# Side-chain changes in a minibinder against a nucleotidyltransferase domain

The surface covered by the binder centred on a target helix bearing exposed tryptophan, isoleucine and tyrosine side chains among polar and charged neighbours. Beside it lay strands carrying acidic residues and another tryptophan, while loops and a helix near the N-terminus formed the edges. The target was a nucleotidyltransferase domain-containing protein from Hyphomicrobiales, and the binder was a helical minibinder of 94 residues. All structures and binding outcomes described here were computed, not measured.

Target sequence: MSASKASTADLYAPPDDVAVNQAIEEYARAVREVYGPRVKGVYLFGSRARGDHTPASDADIAVVLDDGNWRNWTEIKRLTDIAYDLLVETGADVEAWPVRVSEWKDPACHQNPDLVRRMQRDQRPVGSQDG

Starting binder sequence: MSKKEEIKKKVKKLLELIEEMIENIDTTSPEEMKEKMERLEEISGKDIPLAKKRAKVKSLKKEYYPSPPEYQYVLLKKLLVIFKKELKFLESQD

Modelled complex:
Amino acid sequence: MSASKASTADLYAPPDDVAVNQAIEEYARAVREVYGPRVKGVYLFGSRARGDHTPASDADIAVVLDDGNWRNWTEIKRLTDIAYDLLVETGADVEAWPVRVSEWKDPACHQNPDLVRRMQRDQRPVGSQDG
Amino acid sequence: MSKKEEIKKKVKKLLELIEEMIENIDTTSPEEMKEKMERLEEISGKDIPLAKKRAKVKSLKKEYYPSPPEYQYVLLKKLLVIFKKELKFLESQD
């Protein structure tokens, strides 16, 4: 349920955990629709995956894609546009990061290895995983 | 012009600039982007606490982005939502 226009505080009230969890599943579904079989995994990480989040915490998503000739700029924009639509529709604040499957398997190959290690430490699969 | 109408006019101007910044982001140099970010601050002044709204998006994990343009895109998209909601709120009080 989106916030009504009752007050400024109501405009910025975060959705509850049930609504955010539903939005995370919707996000994963949208990502799989956009990318198709290129998606090798969609994982929640960060405070919401660990359970130490606050109501205002982002939902942090790792989107593991086939290796290939894609650029961070291109894919971050696409993932952000999907998240924008979700933010407008639900109030849930999703941040998502593309990761090559080879770098997911070997974080030392990623330009920010500590980030990938945090993703893997926390990770909880979300959405459908093709069976 | 009432104070509310002045604030509403500023929010509309901020939205126009943010939308332009998003639309042209692929062709905007870092220097141009810095100037546009400064202009957002200038338009907002103390009537619209942009620092507070940027603080609400402060949970952006800036260090996780490979470079400033990716971070800036995400920031602008989130500000767009914030200011659209703010405009609708202001209009509902007419």

Each candidate was made from the current lead, meaning the best design up to that point, and compared with it. Changes always refer to binder positions.

## D26E/P69T/L75V

Introducing D26E/P69T/L75V into the starting design gave a predicted gain. Binder Glu26 kept the aspartate's hydrogen bond and packing with target Trp73 but lost its salt bridge to target Lys77. Binder Thr69 rested on the same tryptophan as the proline had, and position 75 stayed off the interface. Nearby, binder Glu70 gained a hydrogen bond to that tryptophan's backbone, suggesting a local adjustment in fit. All three changes were carried forward.

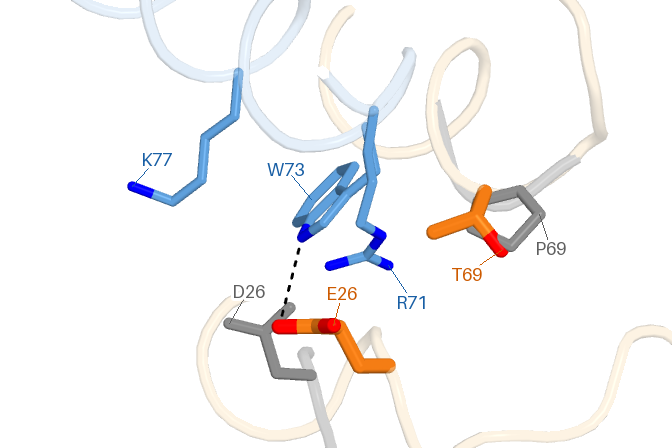
D26E and P69T near target Arg71, Trp73 and Lys77, with old side chains in gray, new ones in orange and target residues in blue. Dashes in these pictures mark polar contacts in a single prediction; the discussion ignores those that don't recur across predictions.

## E70L/F89M

With E70L/F89M, predicted binding was far weaker. Binder Leu70 still touched target Trp73 and Ile76 and added Asn72, but lacked the glutamate's hydrogen bond. Binder Met89 kept target Leu11 while losing Ala6 and Ser7. Packing also lapsed at target Asp81 and Glu95, so the branched leucine may have disturbed how its helix sat. The current lead was retained.

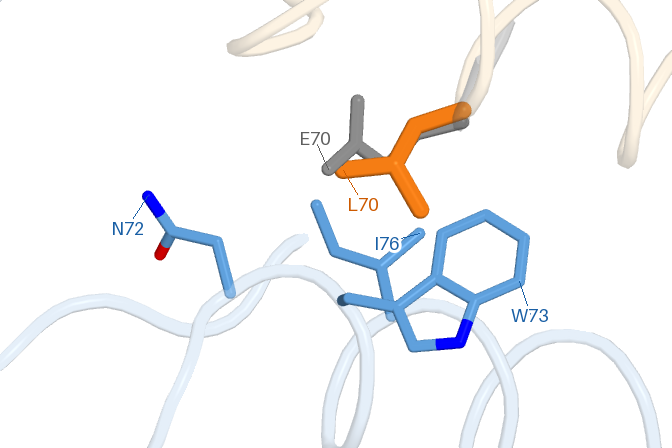
E70L beside target Asn72, Trp73 and Ile76.

## V11A/E86Y/F89K

The V11A/E86Y/F89K candidate performed about as well as the current lead in silico and was not adopted. Binder position 86 exchanged a hydrogen bond to target Tyr12 for packing against Thr8 and Leu11. Of the phenylalanine's partners, binder Lys89 kept only target Leu11, and position 11 remained out of contact. Binder Glu70 also lost its hydrogen bond, which suggested that this bond was dispensable.

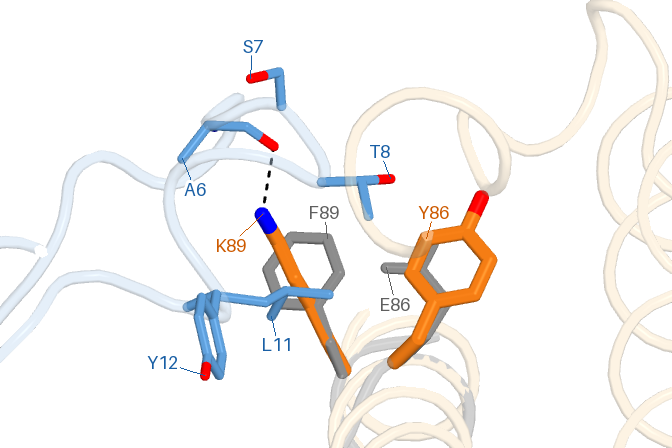
F89K and E86Y with target Ala6, Ser7, Thr8, Leu11 and Tyr12.

## Y73W/V74I/K84R

Y73W/V74I/K84R produced a large predicted loss and was discarded. Tryptophan at binder position 73 kept most of the tyrosine's packing but neither touched nor hydrogen-bonded to target Asp81. Binder Ile74 met target Ile76 instead of Thr80 and Glu95, while binder Arg84 preserved a hydrogen bond to target Tyr84. Losing the tyrosine hydroxyl, a good donor for a carboxylate, plausibly contributed, as might the added bulk at adjacent positions.

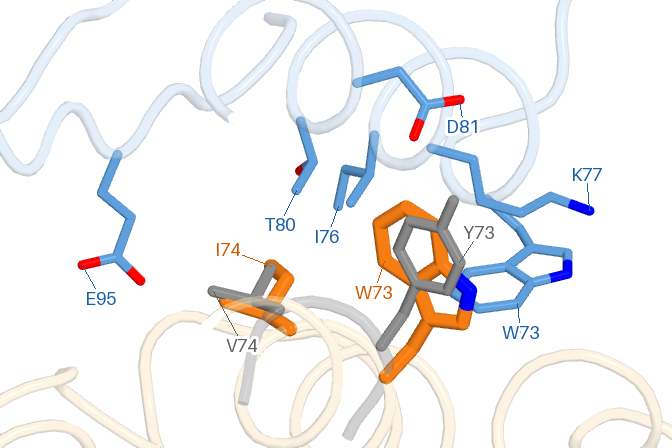
Y73W and V74I among target Trp73, Ile76, Lys77, Thr80, Asp81 and Glu95.

## E26M/Y73Q/V81A

For E26M/Y73Q/V81A, predicted affinity was much lower. Binder Met26 and Gln73 made no stable contact, whereas both predecessors had leaned on target Trp73. Binder Ala81 reached target Leu87 but no longer Tyr84 or Val88. The binder shifted, and its Lys61 lost both salt bridges. Removing packing at both ends of the target helix probably loosened the interface, and the changes were dropped.

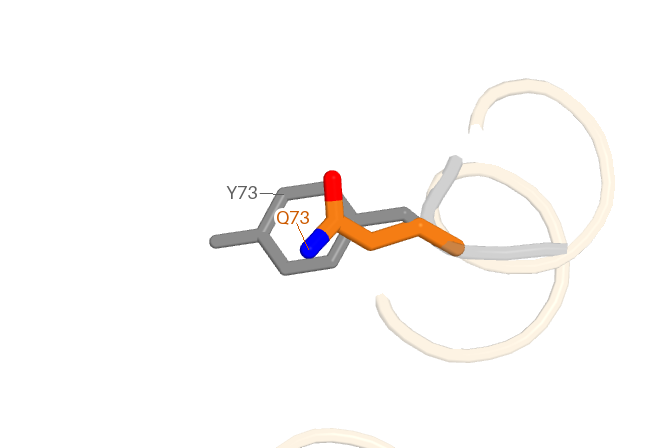
Y73Q, with the old binder superimposed on the new pose and no target residue near enough to draw.

## Y65R/K78F/K84I

Y65R/K78F/K84I underperformed severely in silico and was not kept. In the current lead, binder Tyr65 lay against target Ile76 and Trp97 and hydrogen-bonded to Glu95. Binder Lys78 paired with target Asp93 and Glu95, and binder Lys84 hydrogen-bonded to target Tyr84. The candidate could not be placed reliably, leaving its contacts unknown. A charge facing hydrophobic residues and a nonpolar ring facing acids were both plausible mismatches.

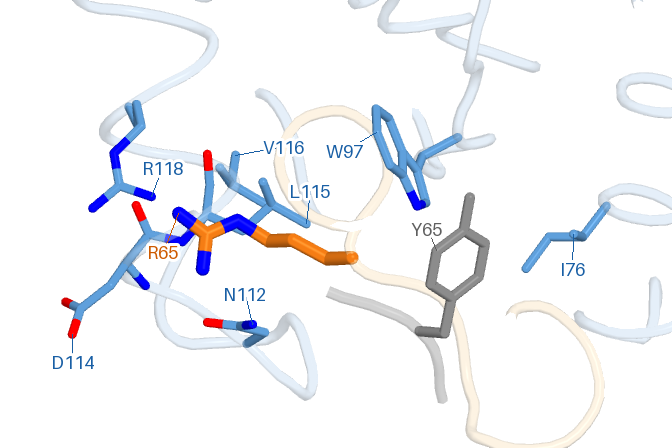
Y65R overlaid on the earlier design's pose, near target Ile76, Trp97, Asn112, Leu115 and Arg118.

## V74Q/K77Y

V74Q/K77Y was predicted to diminish binding sharply, so the current lead stood. Binder Gln74 hydrogen-bonded to target Thr80, where valine had packed. Binder Tyr77 still lay against target Thr80 and Tyr84 but could not replace the lysine's salt bridge to Asp81. Binder Tyr73 lost its hydrogen bond to the same aspartate, and binder Pro66 lost its packing. Depriving that carboxylate of both polar partners may explain much of the loss.

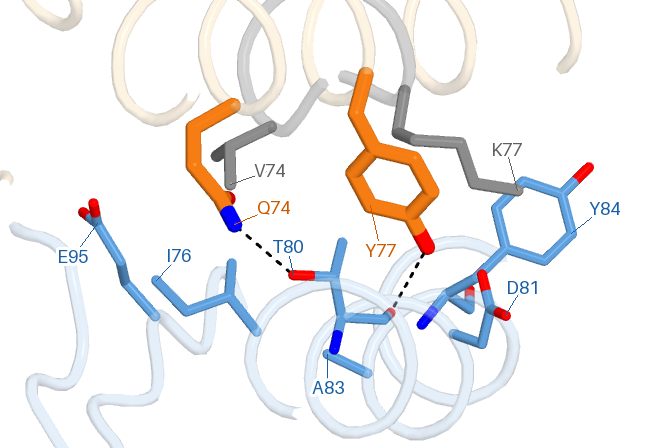
K77Y and V74Q facing target Ile76, Thr80, Asp81, Tyr84 and Glu95.

## Y65E/K85I

After Y65E/K85I, predicted binding was much weaker, and neither change was retained. The binder took a different pose, in which its Glu65 only grazed target Trp73 and the tyrosine's contacts were gone. Binder Ile85 packed against target Tyr12, Val88 and Gly91, where lysine had made only marginal contacts. Glutamate was probably ill suited to a hydrophobic site bordered by target Glu95.

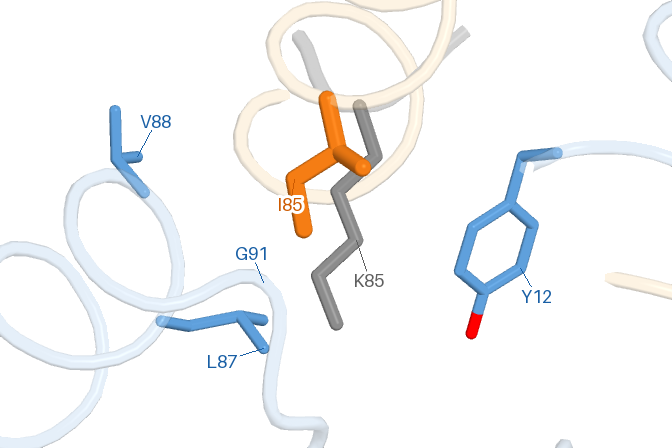
K85I near target Tyr12, Leu87, Val88 and Gly91, with the old binder superimposed on the new pose.

## K61F/Y73W/I82T

K61F/Y73W/I82T brought a large predicted loss and was set aside. The binder docked differently, with neither its Phe61 nor its Trp73 in lasting contact. This removed the salt bridges to target Asp58 and Asp60 and the hydrogen bond to Asp81. Binder Thr82 brushed target Glu95, whereas isoleucine had rested on Tyr12. With three sites disrupted together, no single cause could be assigned.

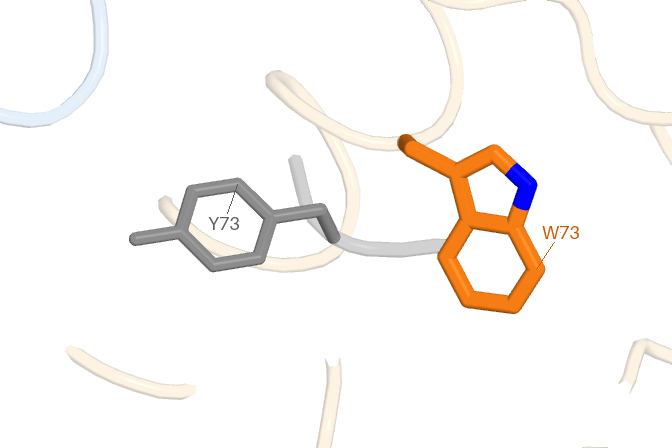
Y73W, with the old binder overlaid on the new pose and no target residue within drawing range.

## S59T/Y65V

The S59T/Y65V candidate had far lower predicted affinity and was rejected. Binder position 59 made no persistent contact before or after. Binder Val65 only skimmed target Asn112, giving up the tyrosine's interactions with Ile76, Trp97 and Glu95, and binder Lys61 lost its salt bridge to target Asp58. Valine was probably too short to fill the space occupied by the ring.

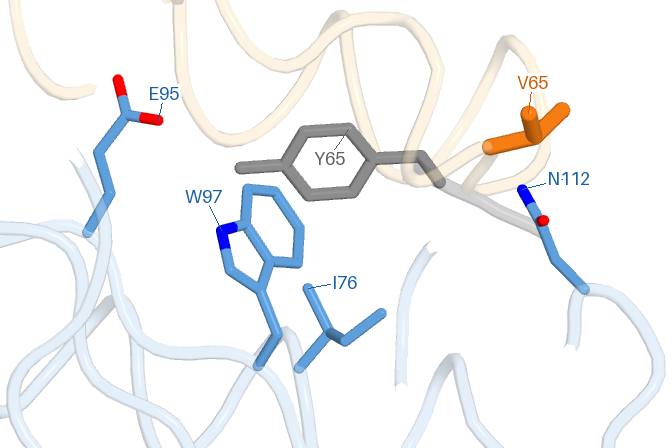
Y65V with target Ile76, Glu95, Trp97 and Asn112.

## K53A/P66G/F89K

K53A/P66G/F89K left predicted binding essentially unchanged, and the current lead remained. Binder Ala53 lost contact with target Tyr12, and binder Lys89 with target Ala6, Ser7 and Leu11. Binder Gly66 made only glancing contacts in place of the proline's packing against target Asn72 and Ile76. These interactions appeared to matter little, although new contacts between binder Glu70 and target Asn72 may have compensated.

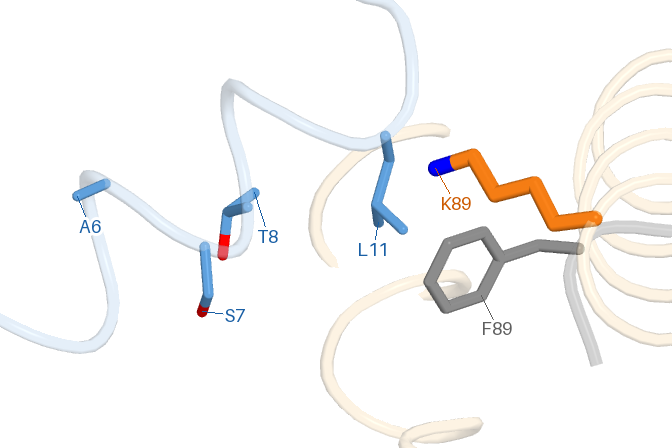
F89K beside target Ala6, Ser7, Thr8 and Leu11.

## Y64F/K85R

Y64F/K85R roughly matched the current lead in silico without replacing it. Binder Phe64 stayed against target Trp97 and Leu115 but, lacking a hydroxyl, lost the hydrogen bond to Arg118. Binder Arg85 hydrogen-bonded to the backbone of target Leu87 and Val88, in a region the lysine had scarcely reached. Either these bonds contributed little or their effects cancelled.

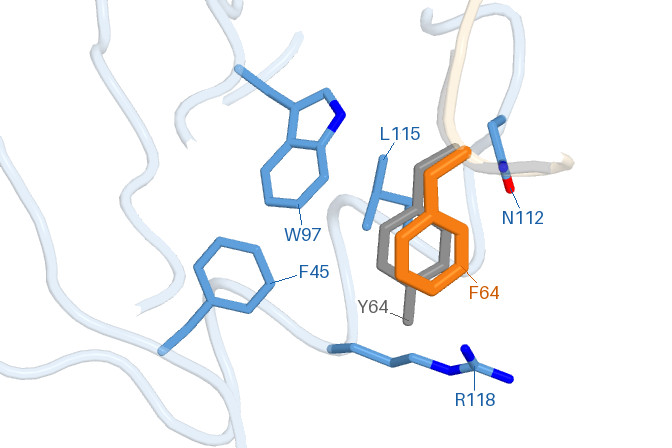
Y64F among target Phe45, Trp97, Asn112, Leu115 and Arg118.

## L50E/K53N/E63R

With L50E/K53N/E63R, predicted affinity stayed about level, and the changes were not carried forward. Binder Glu50 picked up packing against target Tyr12 as binder Asn53 relinquished it. Binder Arg63 made only slight contact with target Asn112, in place of a backbone hydrogen bond. Tolerance of this charge reversal suggested a peripheral role for the side chain.

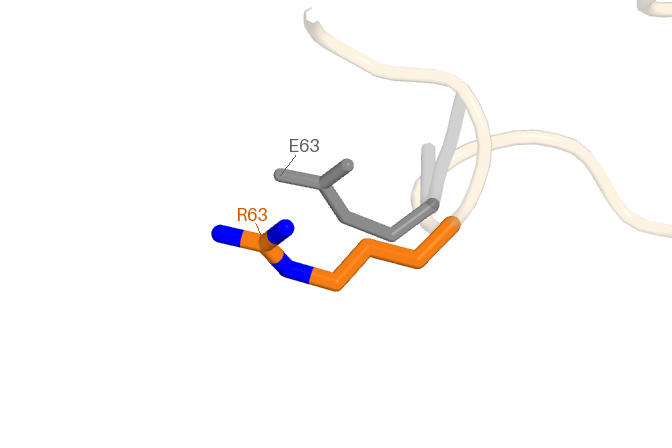
E63R, with no target residue close enough to be shown.

## L60I/V81Y

L60I/V81Y was predicted to boost binding, and this candidate became the current lead. Binder Ile60 packed against target Glu95, where leucine had lacked a stable contact. Binder Tyr81 met the same target residues as valine, Tyr84, Leu87 and Val88, and its ring may have covered this hydrophobic patch more fully. Binder Lys85 gained packing and a backbone hydrogen bond with target Leu11, while binder Lys84 lost its bond to target Tyr84. Neither change was tested alone, so the gain belonged to the pair.

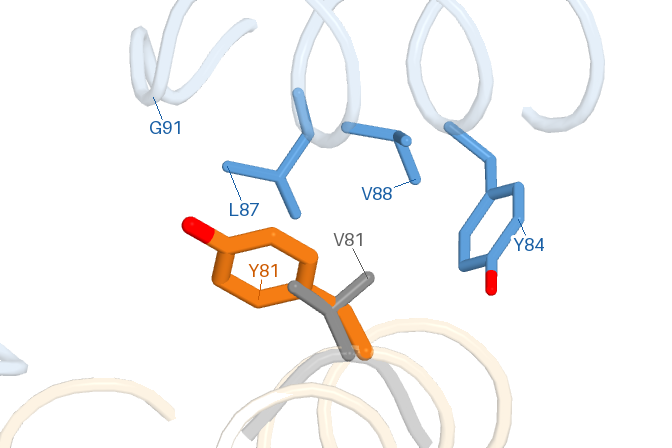
V81Y against target Tyr84, Leu87, Val88 and Gly91.

## I25L/K61P

I25L/K61P underperformed the new lead in silico and was dropped. Binder Leu25 touched target Trp73 as isoleucine had. Binder Pro61, however, lost the lysine's salt bridges to target Asp58 and Asp60, and binder Ile82 came away from target Tyr12. The missing positive charge was a likely cause, though proline could also have constrained the loop.

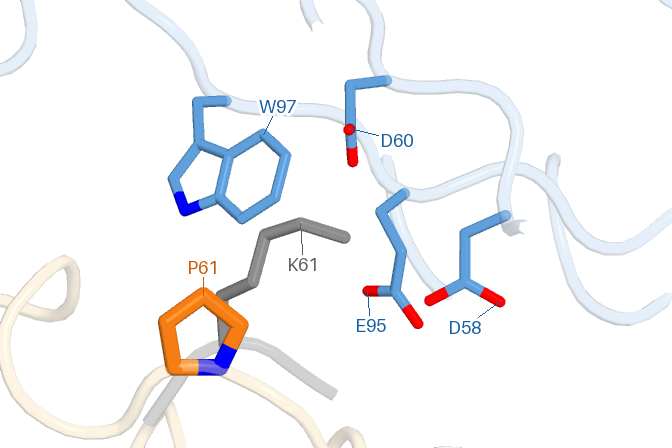
K61P near target Asp58, Asp60, Glu95 and Trp97.

## I25V/Y64D/E70A

I25V/Y64D/E70A gave neither a clear predicted gain nor a loss, leaving the current lead in place. Binder Asp64 retained packing with target Trp97 and Leu115, added a backbone hydrogen bond with Trp97, and replaced the hydrogen bond to Arg118 with a salt bridge. Charge pairing may thus have made up for the missing ring. Binder Val25 and Ala70 kept their predecessors' packing partners, although alanine gave up the hydrogen bond to target Trp73.

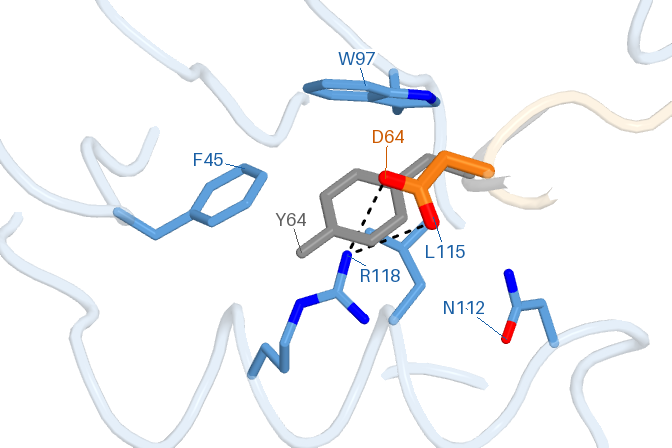
Y64D surrounded by target Phe45, Trp97, Asn112, Leu115 and Arg118.

## I60H/Y64F/V74N

For I60H/Y64F/V74N, predicted binding was about the same, and the candidate was not adopted. Binder His60 lost the packing against target Glu95, and binder Asn74 only grazed target Thr80, where valine had packed. Binder Phe64 again kept the ring contacts without the hydrogen bond, and binder Lys56 lost its salt bridge to target Asp93. None of the lost interactions therefore seemed essential.

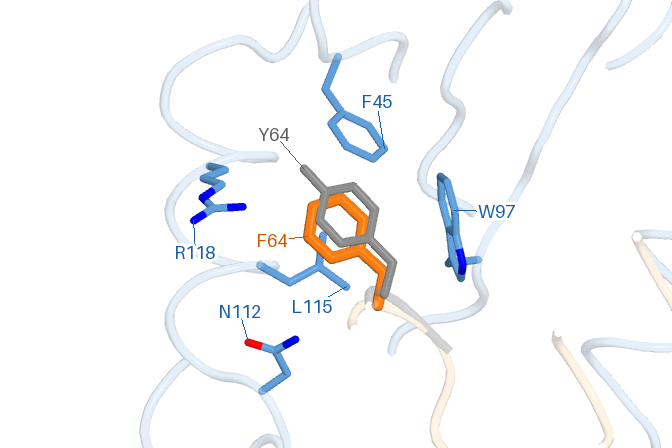
Y64F next to target Phe45, Trp97, Asn112, Leu115 and Arg118.

## K56E/Y65L

K56E/Y65L lowered predicted affinity and was not retained. Binder Glu56 left the interface, forfeiting the lysine's salt bridge to target Asp93. Binder Leu65 touched target Ile76 and Trp97 just as tyrosine had. Because that salt bridge had been lost before without penalty, the contacts did not fully explain the result. Poorer filling by leucine and repulsion between the acids were both possible.

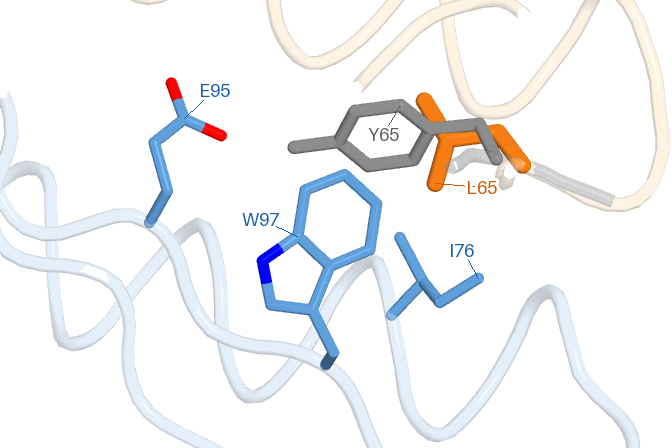
Y65L with target Ile76, Glu95 and Trp97.

## D26E/L60I/P69T/L75V/V81Y

The best design overall combined D26E/P69T/L75V with L60I/V81Y. It outperformed the starting design in silico, and its interface was modelled with confidence.

Final binder sequence: MSKKEEIKKKVKKLLELIEEMIENIETTSPEEMKEKMERLEEISGKDIPLAKKRAKVKSIKKEYYPSPTEYQYVVLKKLLYIFKKELKFLESQD

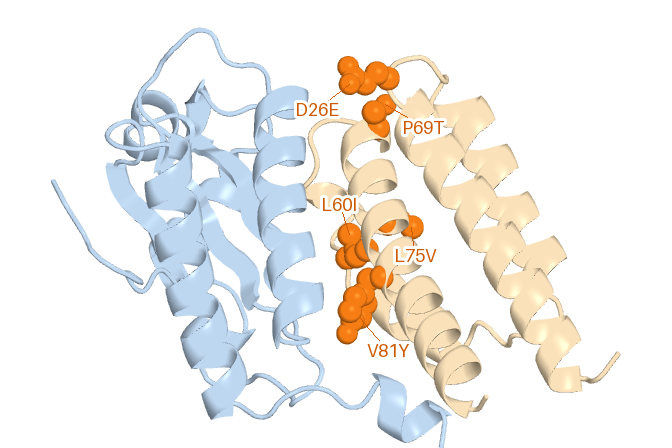
The whole final complex, with the target in pale blue, the binder in pale orange and side chains that differ from the start as orange spheres.

## What the predictions favored for this target

Because changes always came in groups, preferences at single positions remained inferences. Along the central target helix, the predictions favored binder Tyr73 and Lys77, which combined packing with a hydrogen bond and a salt bridge to target Asp81. They also favored a large side chain such as binder Tyr81 over target Tyr84, Leu87 and Val88. At the other end, binder positions 25, 26, 69 and 70 enclosed target Trp73 and accepted some variation.

In the binder loop, the predictions favored Tyr65 against target Ile76 and Trp97, since every candidate with a charged or aliphatic replacement did worse. The acidic patches were best met by lysines, with binder Lys61 facing target Asp58 and Asp60 and binder Lys78 facing target Asp93 and Glu95. Binder position 64 accepted either an aromatic ring or an aspartate paired with target Arg118, while binder positions 53, 63, 86 and 89 appeared permissive.

The predictions argued against replacing binder Tyr65 or Tyr73, even with tryptophan in the latter case, and against removing the positive charge at binder positions 61, 77 or 78. Added hydrophobic bulk appeared useful over an existing hydrophobic patch, but was best avoided wherever it left a target carboxylate without its polar partner.